Editing a minibinder against an Xre/MbcA/ParS-like antitoxin

The target is the antitoxin Xre/MbcA/ParS-like toxin-binding domain-containing protein from Pseudomonadota.

Target sequence: MQKMNLEDRIALTRAVVGLLDSWGVGAAGQIALLALPAGTRPGAVRQFRQNTAFPESEQVMERIEHLIGIADALRTSYPRNAHMGNIWMNRTNHRFDDRTPLAAMLEDGLGGIIAVRTHLDCAYDWYISGSDGASR

Starting binder: RRRIRRKLEKFRGRAKNVFKEIMEVAEEANDDDGNEEEEEEIKEQIKNAIILLQLMLLMYLFLRKKAEEEQ

Backbone model:
Amino acid sequence: MQKMNLEDRIALTRAVVGLLDSWGVGAAGQIALLALPAGTRPGAVRQFRQNTAFPESEQVMERIEHLIGIADALRTSYPRNAHMGNIWMNRTNHRFDDRTPLAAMLEDGLGGIIAVRTHLDCAYDWYISGSDGASR
Amino acid sequence: RRRIRRKLEKFRGRAKNVFKEIMEVAEEANDDDGNEEEEEEIKEQIKNAIILLQLMLLMYLFLRKKAEEEQ
């Protein structure tokens, strides 16, 4: 069974690159955030932005899932104000050792991405903490 | 670990909220008072919301196909 057809994979790739472009992430940063294979050249990001799917691995898909969560949390925190979300992403923050949240994600890999998402979801996690029945 | 069905419901709910935001912003554009800076900001809001909606829908598709493989 094929996971996604090629058309959908290309659409996903372009949308991911578009999201990271909106955060001001350069090609090397995008490669790092997505955990793309070590041989991936920065020039490949231009191709991903146009009409080329990046490798669909579980690691890459996990990164995308968390990045979507961050994007949605920013939208919720700064309703109808993506500009403020971008400022937050690029402003130094005491919670990340006086690094920008973006720098924390680039430097700390998956752990940094999860930390940023967890920080943004703090109030939201409060509202959904029993949603899976884990209140057991 | 996590149930695929609960991830699917979560993404569906998130996508619905983003879609509502797109519709609300589009309605504000129809009531436009003609400010060029305001129009540009509205276009940017819609663009960013559409990207996020597309990501959510495509991730939903991926998770759904993954769940079908596990049968």
């Amino acid at each position: 069974m094929q996971k996604m057809n090629l058309e959908d994979r290309i659409a996903l790739t372009r949308a991911v690159v578009g999201l990271l472009d909106s955060w001001g992430v350069g090609a090397a940063g995008q490669i790092a955030l997505l955990a793309l294979p070590a041989g991936t050249r920065p020039g490949a990001v231009r191709q991903f932005r146009q009409n080329t799917a990046f490798p669909e691995s579980e690691q890459v898909m996990e990164r995308i899932e968390h990045l979507i969560g961050i994007a949605d949390a920013l939208r919720t925190s700064y309703p109808r104000n993506a500009h403020m979300g971008n400022i937050w992403m690029n402003r130094t923050n005491h919670r990340f050792d006086d690094r920008t949240p973006l720098a924390a994600m680039l430097e700390d890999g998956l752990g940094g991405i999860i930390a940023v998402r967890t920080h943004l979801d703090c109030a939201y996690d409060w509202y959904i903490s029993g949603s899976d029945g884990a209140s057991r | 670990r996590r149930r695929i069905r609960r991830k699917l419901e979560k993404f569906r709910g998130r996508a619905k909220n983003v879609f509502k935001e797109i519709m609300e912003v589009a309605e504000e554009a129809n009531d436009d008072d003609g400010n060029e800076e305001e129009e540009e900001e509205i276009k940017e809001q819609i663009k960013n919301a559409i990207i996020l909606l597309q990501l959510m829908l495509l991730m939903y598709l991926f998770l759904r196909k993954k769940a079908e493989e596990e049968q």

All structures and outcomes here are computed predictions, not measurements.

The starting binder is our first template, the best design so far. The first edit is E69Y in its second helix, where the glutamate rests against target M1. In the presence of E69Y, predicted binding appears essentially unaffected. The tyrosine finds no lasting partner, and binder K66 loses its salt bridge to target E58, so neither contact seems to contribute much. The template stays.

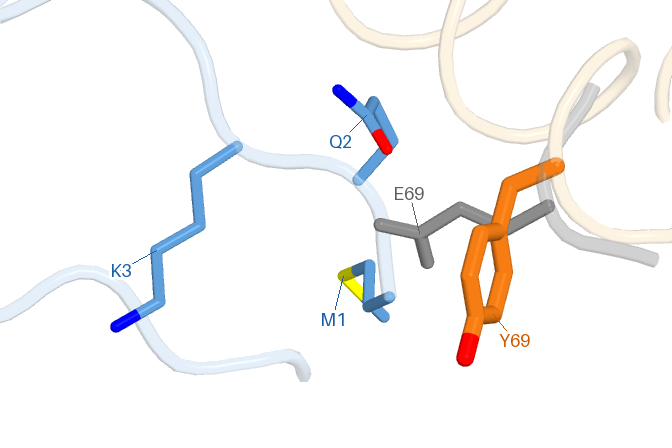
E69Y near target M1, Q2 and K3, with the old side chain gray, the new one orange and target residues blue. Here and below, any dashes link polar atoms that lie close in one sampled model; a bond that most other predictions lack is treated as absent in the text.

The next step pairs K7T with M59K. Binder K7, in the first helix, forms a salt bridge with target E65, while M59, in the second, nestles among target M61, I64, E65 and I68. The binder bearing both is predicted to engage far less tightly than the template. It cannot be placed reliably on the target. Burying a charge in a largely hydrophobic patch is a plausible cause, but removing K7 may matter too.

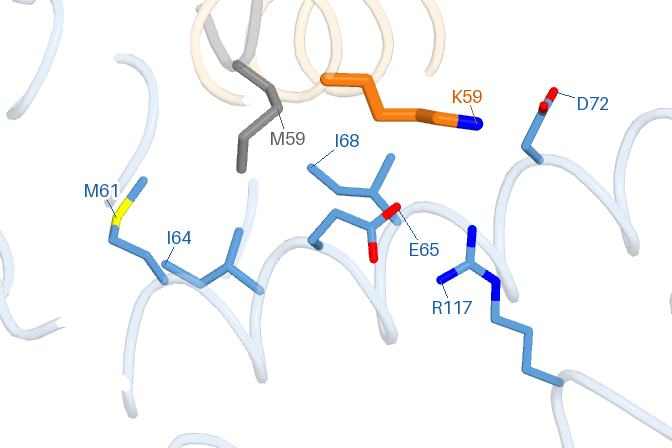
M59K with target M61, I64, E65, I68, D72 and R117.

E69K reverses the charge of the binder glutamate that touches target M1. The model says this leaves the interface about as strong as before. The lysine leans on target Q2 instead, and the position looks tolerant, as helix ends often are. We keep E69.

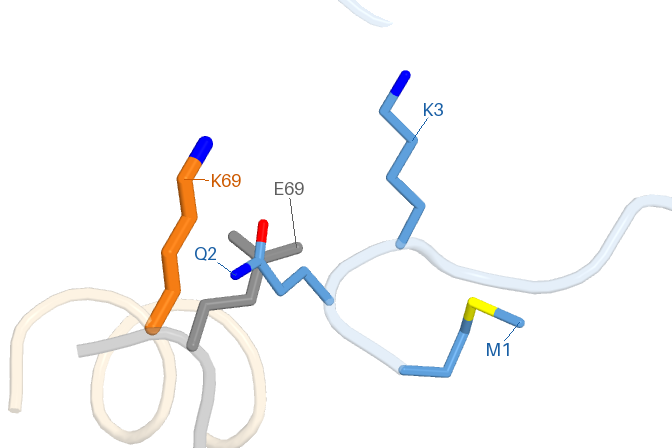
E69K with target M1, Q2 and K3.

Now V18A and K65I are evaluated together. Binder V18, in the first helix, lies against target R75; K65, in the second, touches target K3 and hydrogen-bonds to its backbone. The result is predicted to be a much looser binder than the template. A18 loses steady contact, and I65 touches target K3 and M4 without the hydrogen bond. Binder L52 also shifts from target D72 to R75, and the K66 salt bridge goes. Either edit could be responsible.

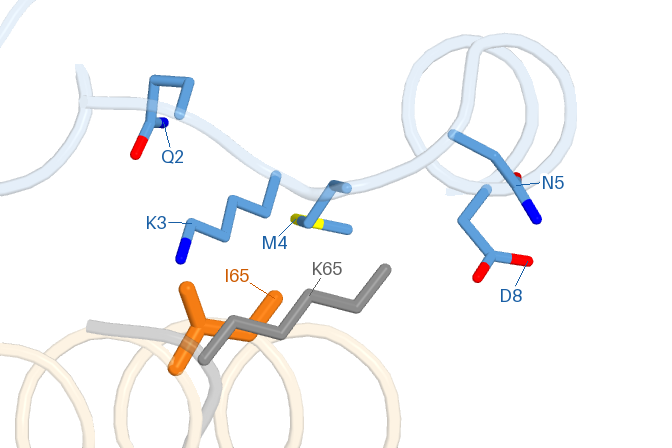
K65I with target Q2, K3, M4, N5 and D8.

K66R changes the second-helix lysine that pairs with target E58. With it installed, we can expect a roughly equivalent binder. Arginine makes the same salt bridge and apparently adds nothing, so the template is unchanged.

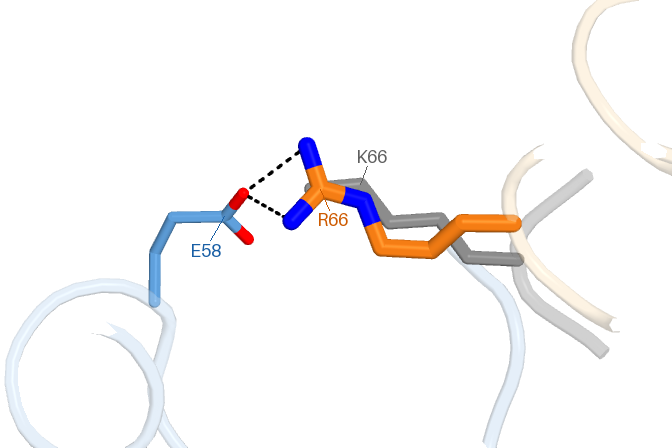
K66R with target E58.

Let's talk about M56F, at a second-helix methionine lying across target I68 and D72. It helps predicted binding, and this design becomes the template. The phenylalanine has the same partners, so perhaps its broad, rigid ring covers them better than a flexible chain does. The first helix adjusts as well: binder N17 gains a hydrogen bond to target R75, binder F11 leaves target I68, and binder R14 trades one like-charged target neighbour, R117, for another, R75.

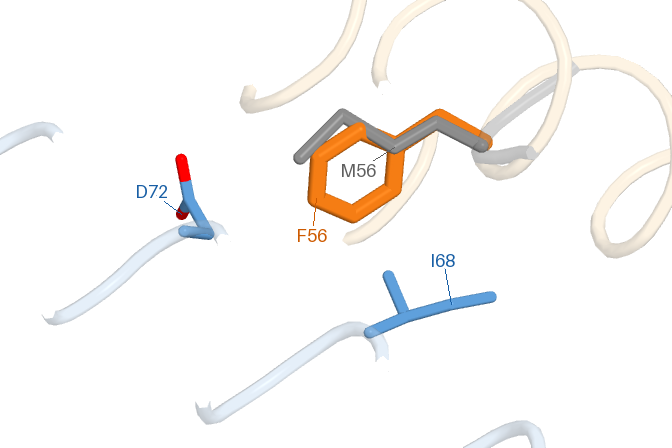
M56F with target I68 and D72.

Further along the second helix come L61K and F62Y. Binder L61 only grazes target D8, and F62 sits against target M4 and M61. In the presence of both edits, modelled binding appears enhanced, and they join M56F in the template. K61 packs against target D8 and forms a salt bridge with it, while Y62 adds target K3 to the ring's existing partners. Farther away, binder E41 hydrogen-bonds to target H83, and binder E44 and Q45 reach target A82. More polar side chains plausibly suit this charged rim, though the step cannot apportion the credit.

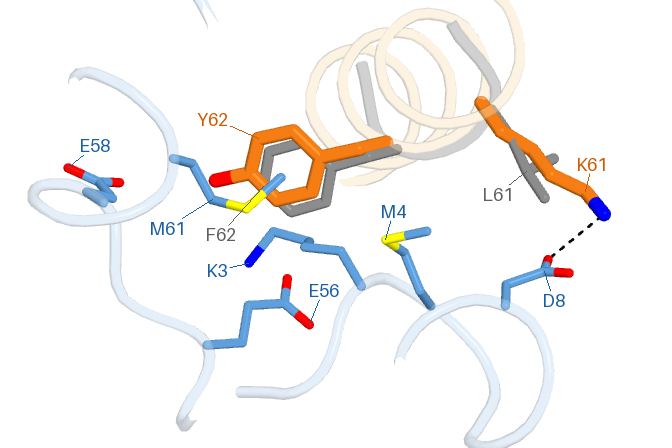
L61K and F62Y with target K3, M4, D8, E56, E58 and M61.

N35G alters a binder loop residue with no regular target contact, and E44D shortens the second-helix glutamate touching target A82. The binder bearing this pair is predicted to engage less tightly than the template. D44 no longer holds target A82, and binder Q45 and N48 lose their contacts with it, as does E41 with target H83. Shorter reach or a floppier loop could each explain this.

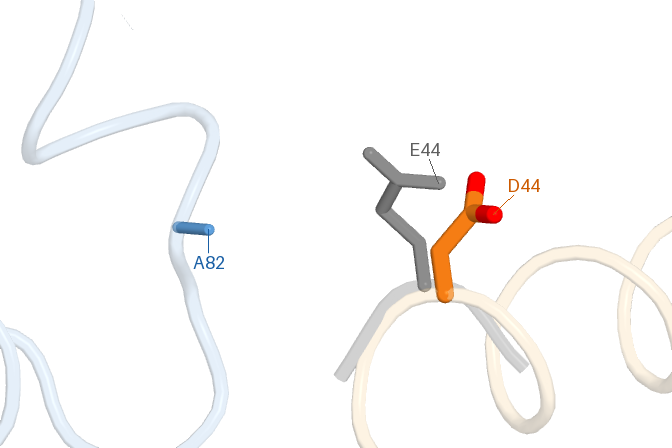
E44D with target A82.

E21T replaces a first-helix glutamate that lies along target R75 and forms a salt bridge with it. The model says the edit weakens the interface. Threonine offers R75 only a hydrogen bond, while binder V25 loses its packing against target R80 and binder Q45 its hydrogen bond to the R80 backbone. A long, acidic side chain probably suits this arginine-rich patch better.

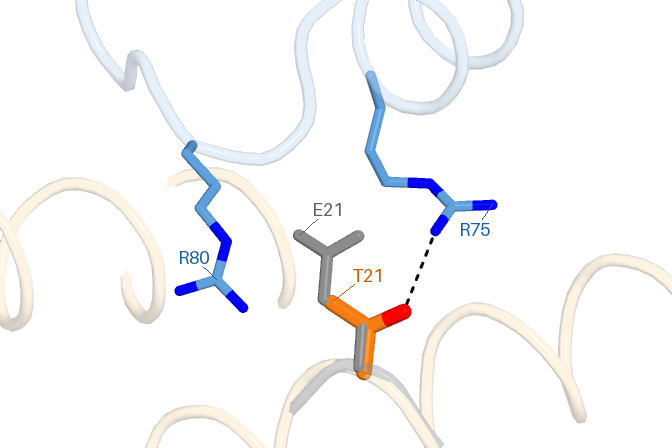
E21T with target R75 and R80.

Next under evaluation are R14P and L58E. Binder R14, in the first helix, pairs with target D72; L58, in the second, fits among target M4, D8, A11 and L12. The resulting binder is computed to be far looser than the template. Proline forfeits the salt bridge, merely brushing target D72 and R75, and may distort the helix. E58 keeps the leucine's neighbours but puts a negative charge beside target D8, in an otherwise nonpolar site. Both look costly, and their effects cannot be separated here.

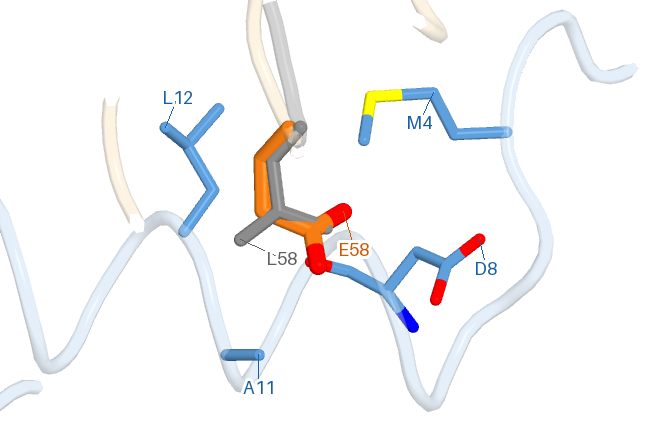
L58E with target M4, D8, A11 and L12.

V18A now comes alone, trimming the binder valine that rests on target R75. With it installed, the binder is expected to prove markedly inferior. Alanine scarcely reaches R75, binder N17 loses its hydrogen bond to that arginine, and binder L52 again moves from target D72 to R75. The valine's bulk seems to hold R75 in place, and its removal could have sufficed for the earlier loss alongside K65I.

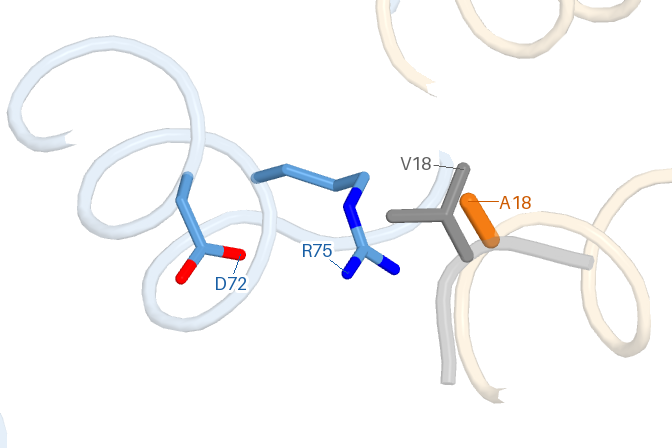
V18A with target D72 and R75.

Consider E37V, early in the second helix, where the glutamate has no persistent target partner. It makes no appreciable difference to predicted binding. Valine finds no partner either, presumably because the position lies outside the interface, and the template keeps E37.

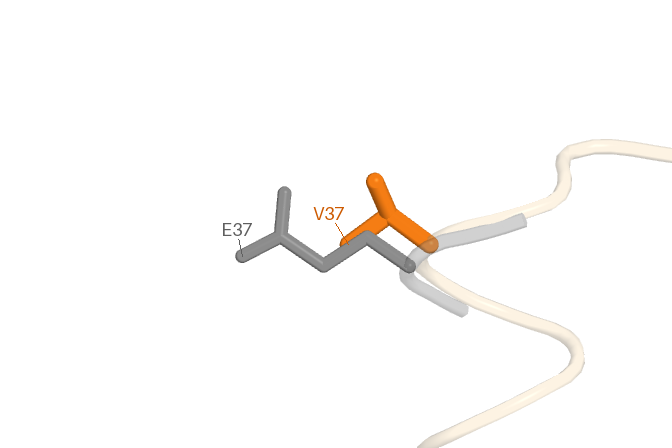
E37V, with no target residue near enough to draw.

K7R swaps the first-helix lysine that both packs against target E65 and pairs with its charge. In the presence of K7R, predicted binding appears diminished. Arginine retains the salt bridge but not the packing, and the distant hydrogen bonds from binder E41 and N48 to target H83 and A82 disappear. Side-chain shape may therefore matter here as well as charge.

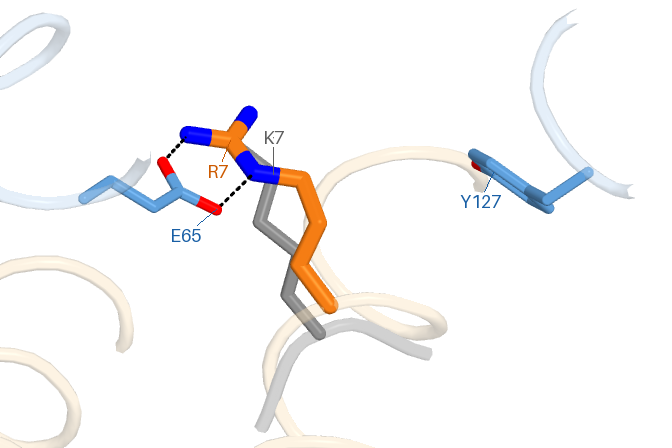
K7R with target E65 and Y127.

Q45T shortens a second-helix glutamine that touches target R80 and A82 and hydrogen-bonds to the R80 backbone. The binder bearing it is modelled as engaging less tightly than the template. Threonine keeps its hold on R80 but misses A82, and binder N17 and E41 lose their hydrogen bonds to target R75 and H83. Glutamine's length likely helps it span this target loop.

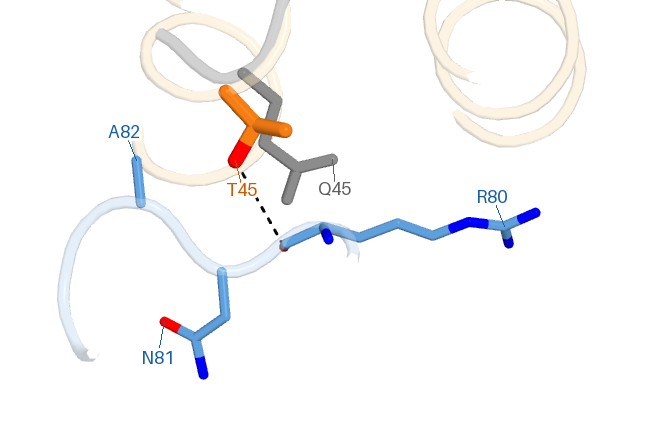
Q45T with target R80, N81 and A82.

R14H replaces the binder arginine that forms a salt bridge with target D72 while sitting near target R75. The model says it weakens the interface greatly. Histidine manages only a hydrogen bond to D72, and binder N17, E41 and E44 lose their contacts with target R75, H83 and A82. Being shorter and mostly neutral, histidine probably cannot replace the charge pair, which proline also removed.

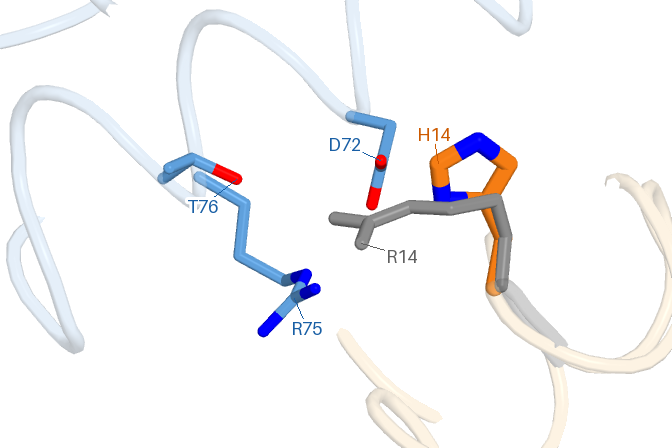
R14H with target D72, R75 and T76.

The edit evaluated next is Y62F, which takes the hydroxyl off the binder ring lying against target K3, M4 and M61, leaving binder K61 in place. The result is predicted to be a looser binder than the template. The ring keeps its partners, but the remote contacts with target A82 and H83 that arrived with L61K and F62Y vanish. Tyrosine thus appears to contribute in its own right, although the local contacts do not explain how.

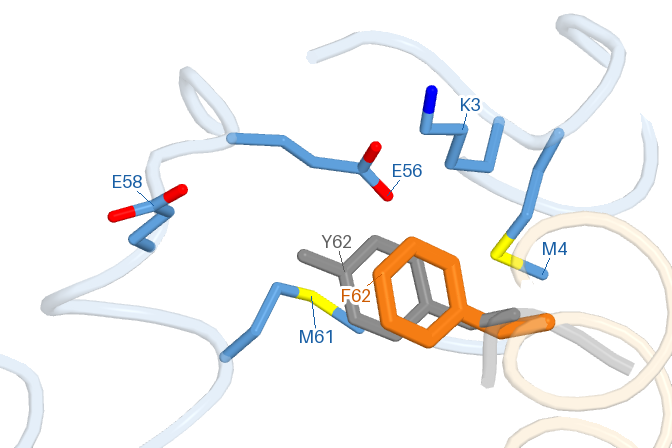
Y62F with target K3, M4, E56, E58 and M61.

The best design overall is the template carrying M56F, L61K and F62Y. Its interface is modelled with confidence, and it is predicted to bind far better than the starting binder.

Final binder: RRRIRRKLEKFRGRAKNVFKEIMEVAEEANDDDGNEEEEEEIKEQIKNAIILLQLFLLMYKYLRKKAEEEQ

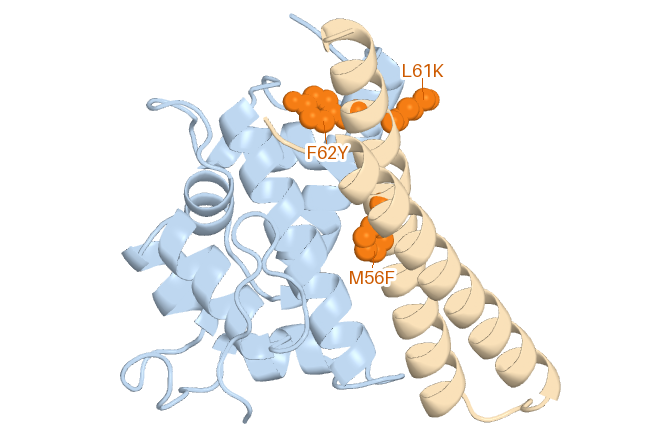
The final complex, with the target pale blue, the binder pale orange and side chains that differ from the start as orange spheres.

Against this target, the predictions favor a hydrophobic stripe on the binder's second helix, bordered by matched charges. Binder I51, L52, L55, F56, L58 and M59 cover the target helices around A15 and I68, with phenylalanine preferred to methionine at 56. At the rim they favor tyrosine at binder position 62, accompanied by a lysine at 61 facing target D8.

On the first helix, they favor lysine at 7 for target E65, arginine at 14 for target D72, and valine at 18 with glutamate at 21 for target R75. Positions 14 and 18 suffer most from single edits. The target loop around R80 and A82 appears to want long polar side chains, binder Q45 and possibly E44, while binder positions 37, 66 and 69 tolerate the replacements tried. The predictions argue against shortening side chains that reach target D72, R75 or that loop and, on the less certain evidence of paired edits, against charges at 58 or 59 and proline within the first helix.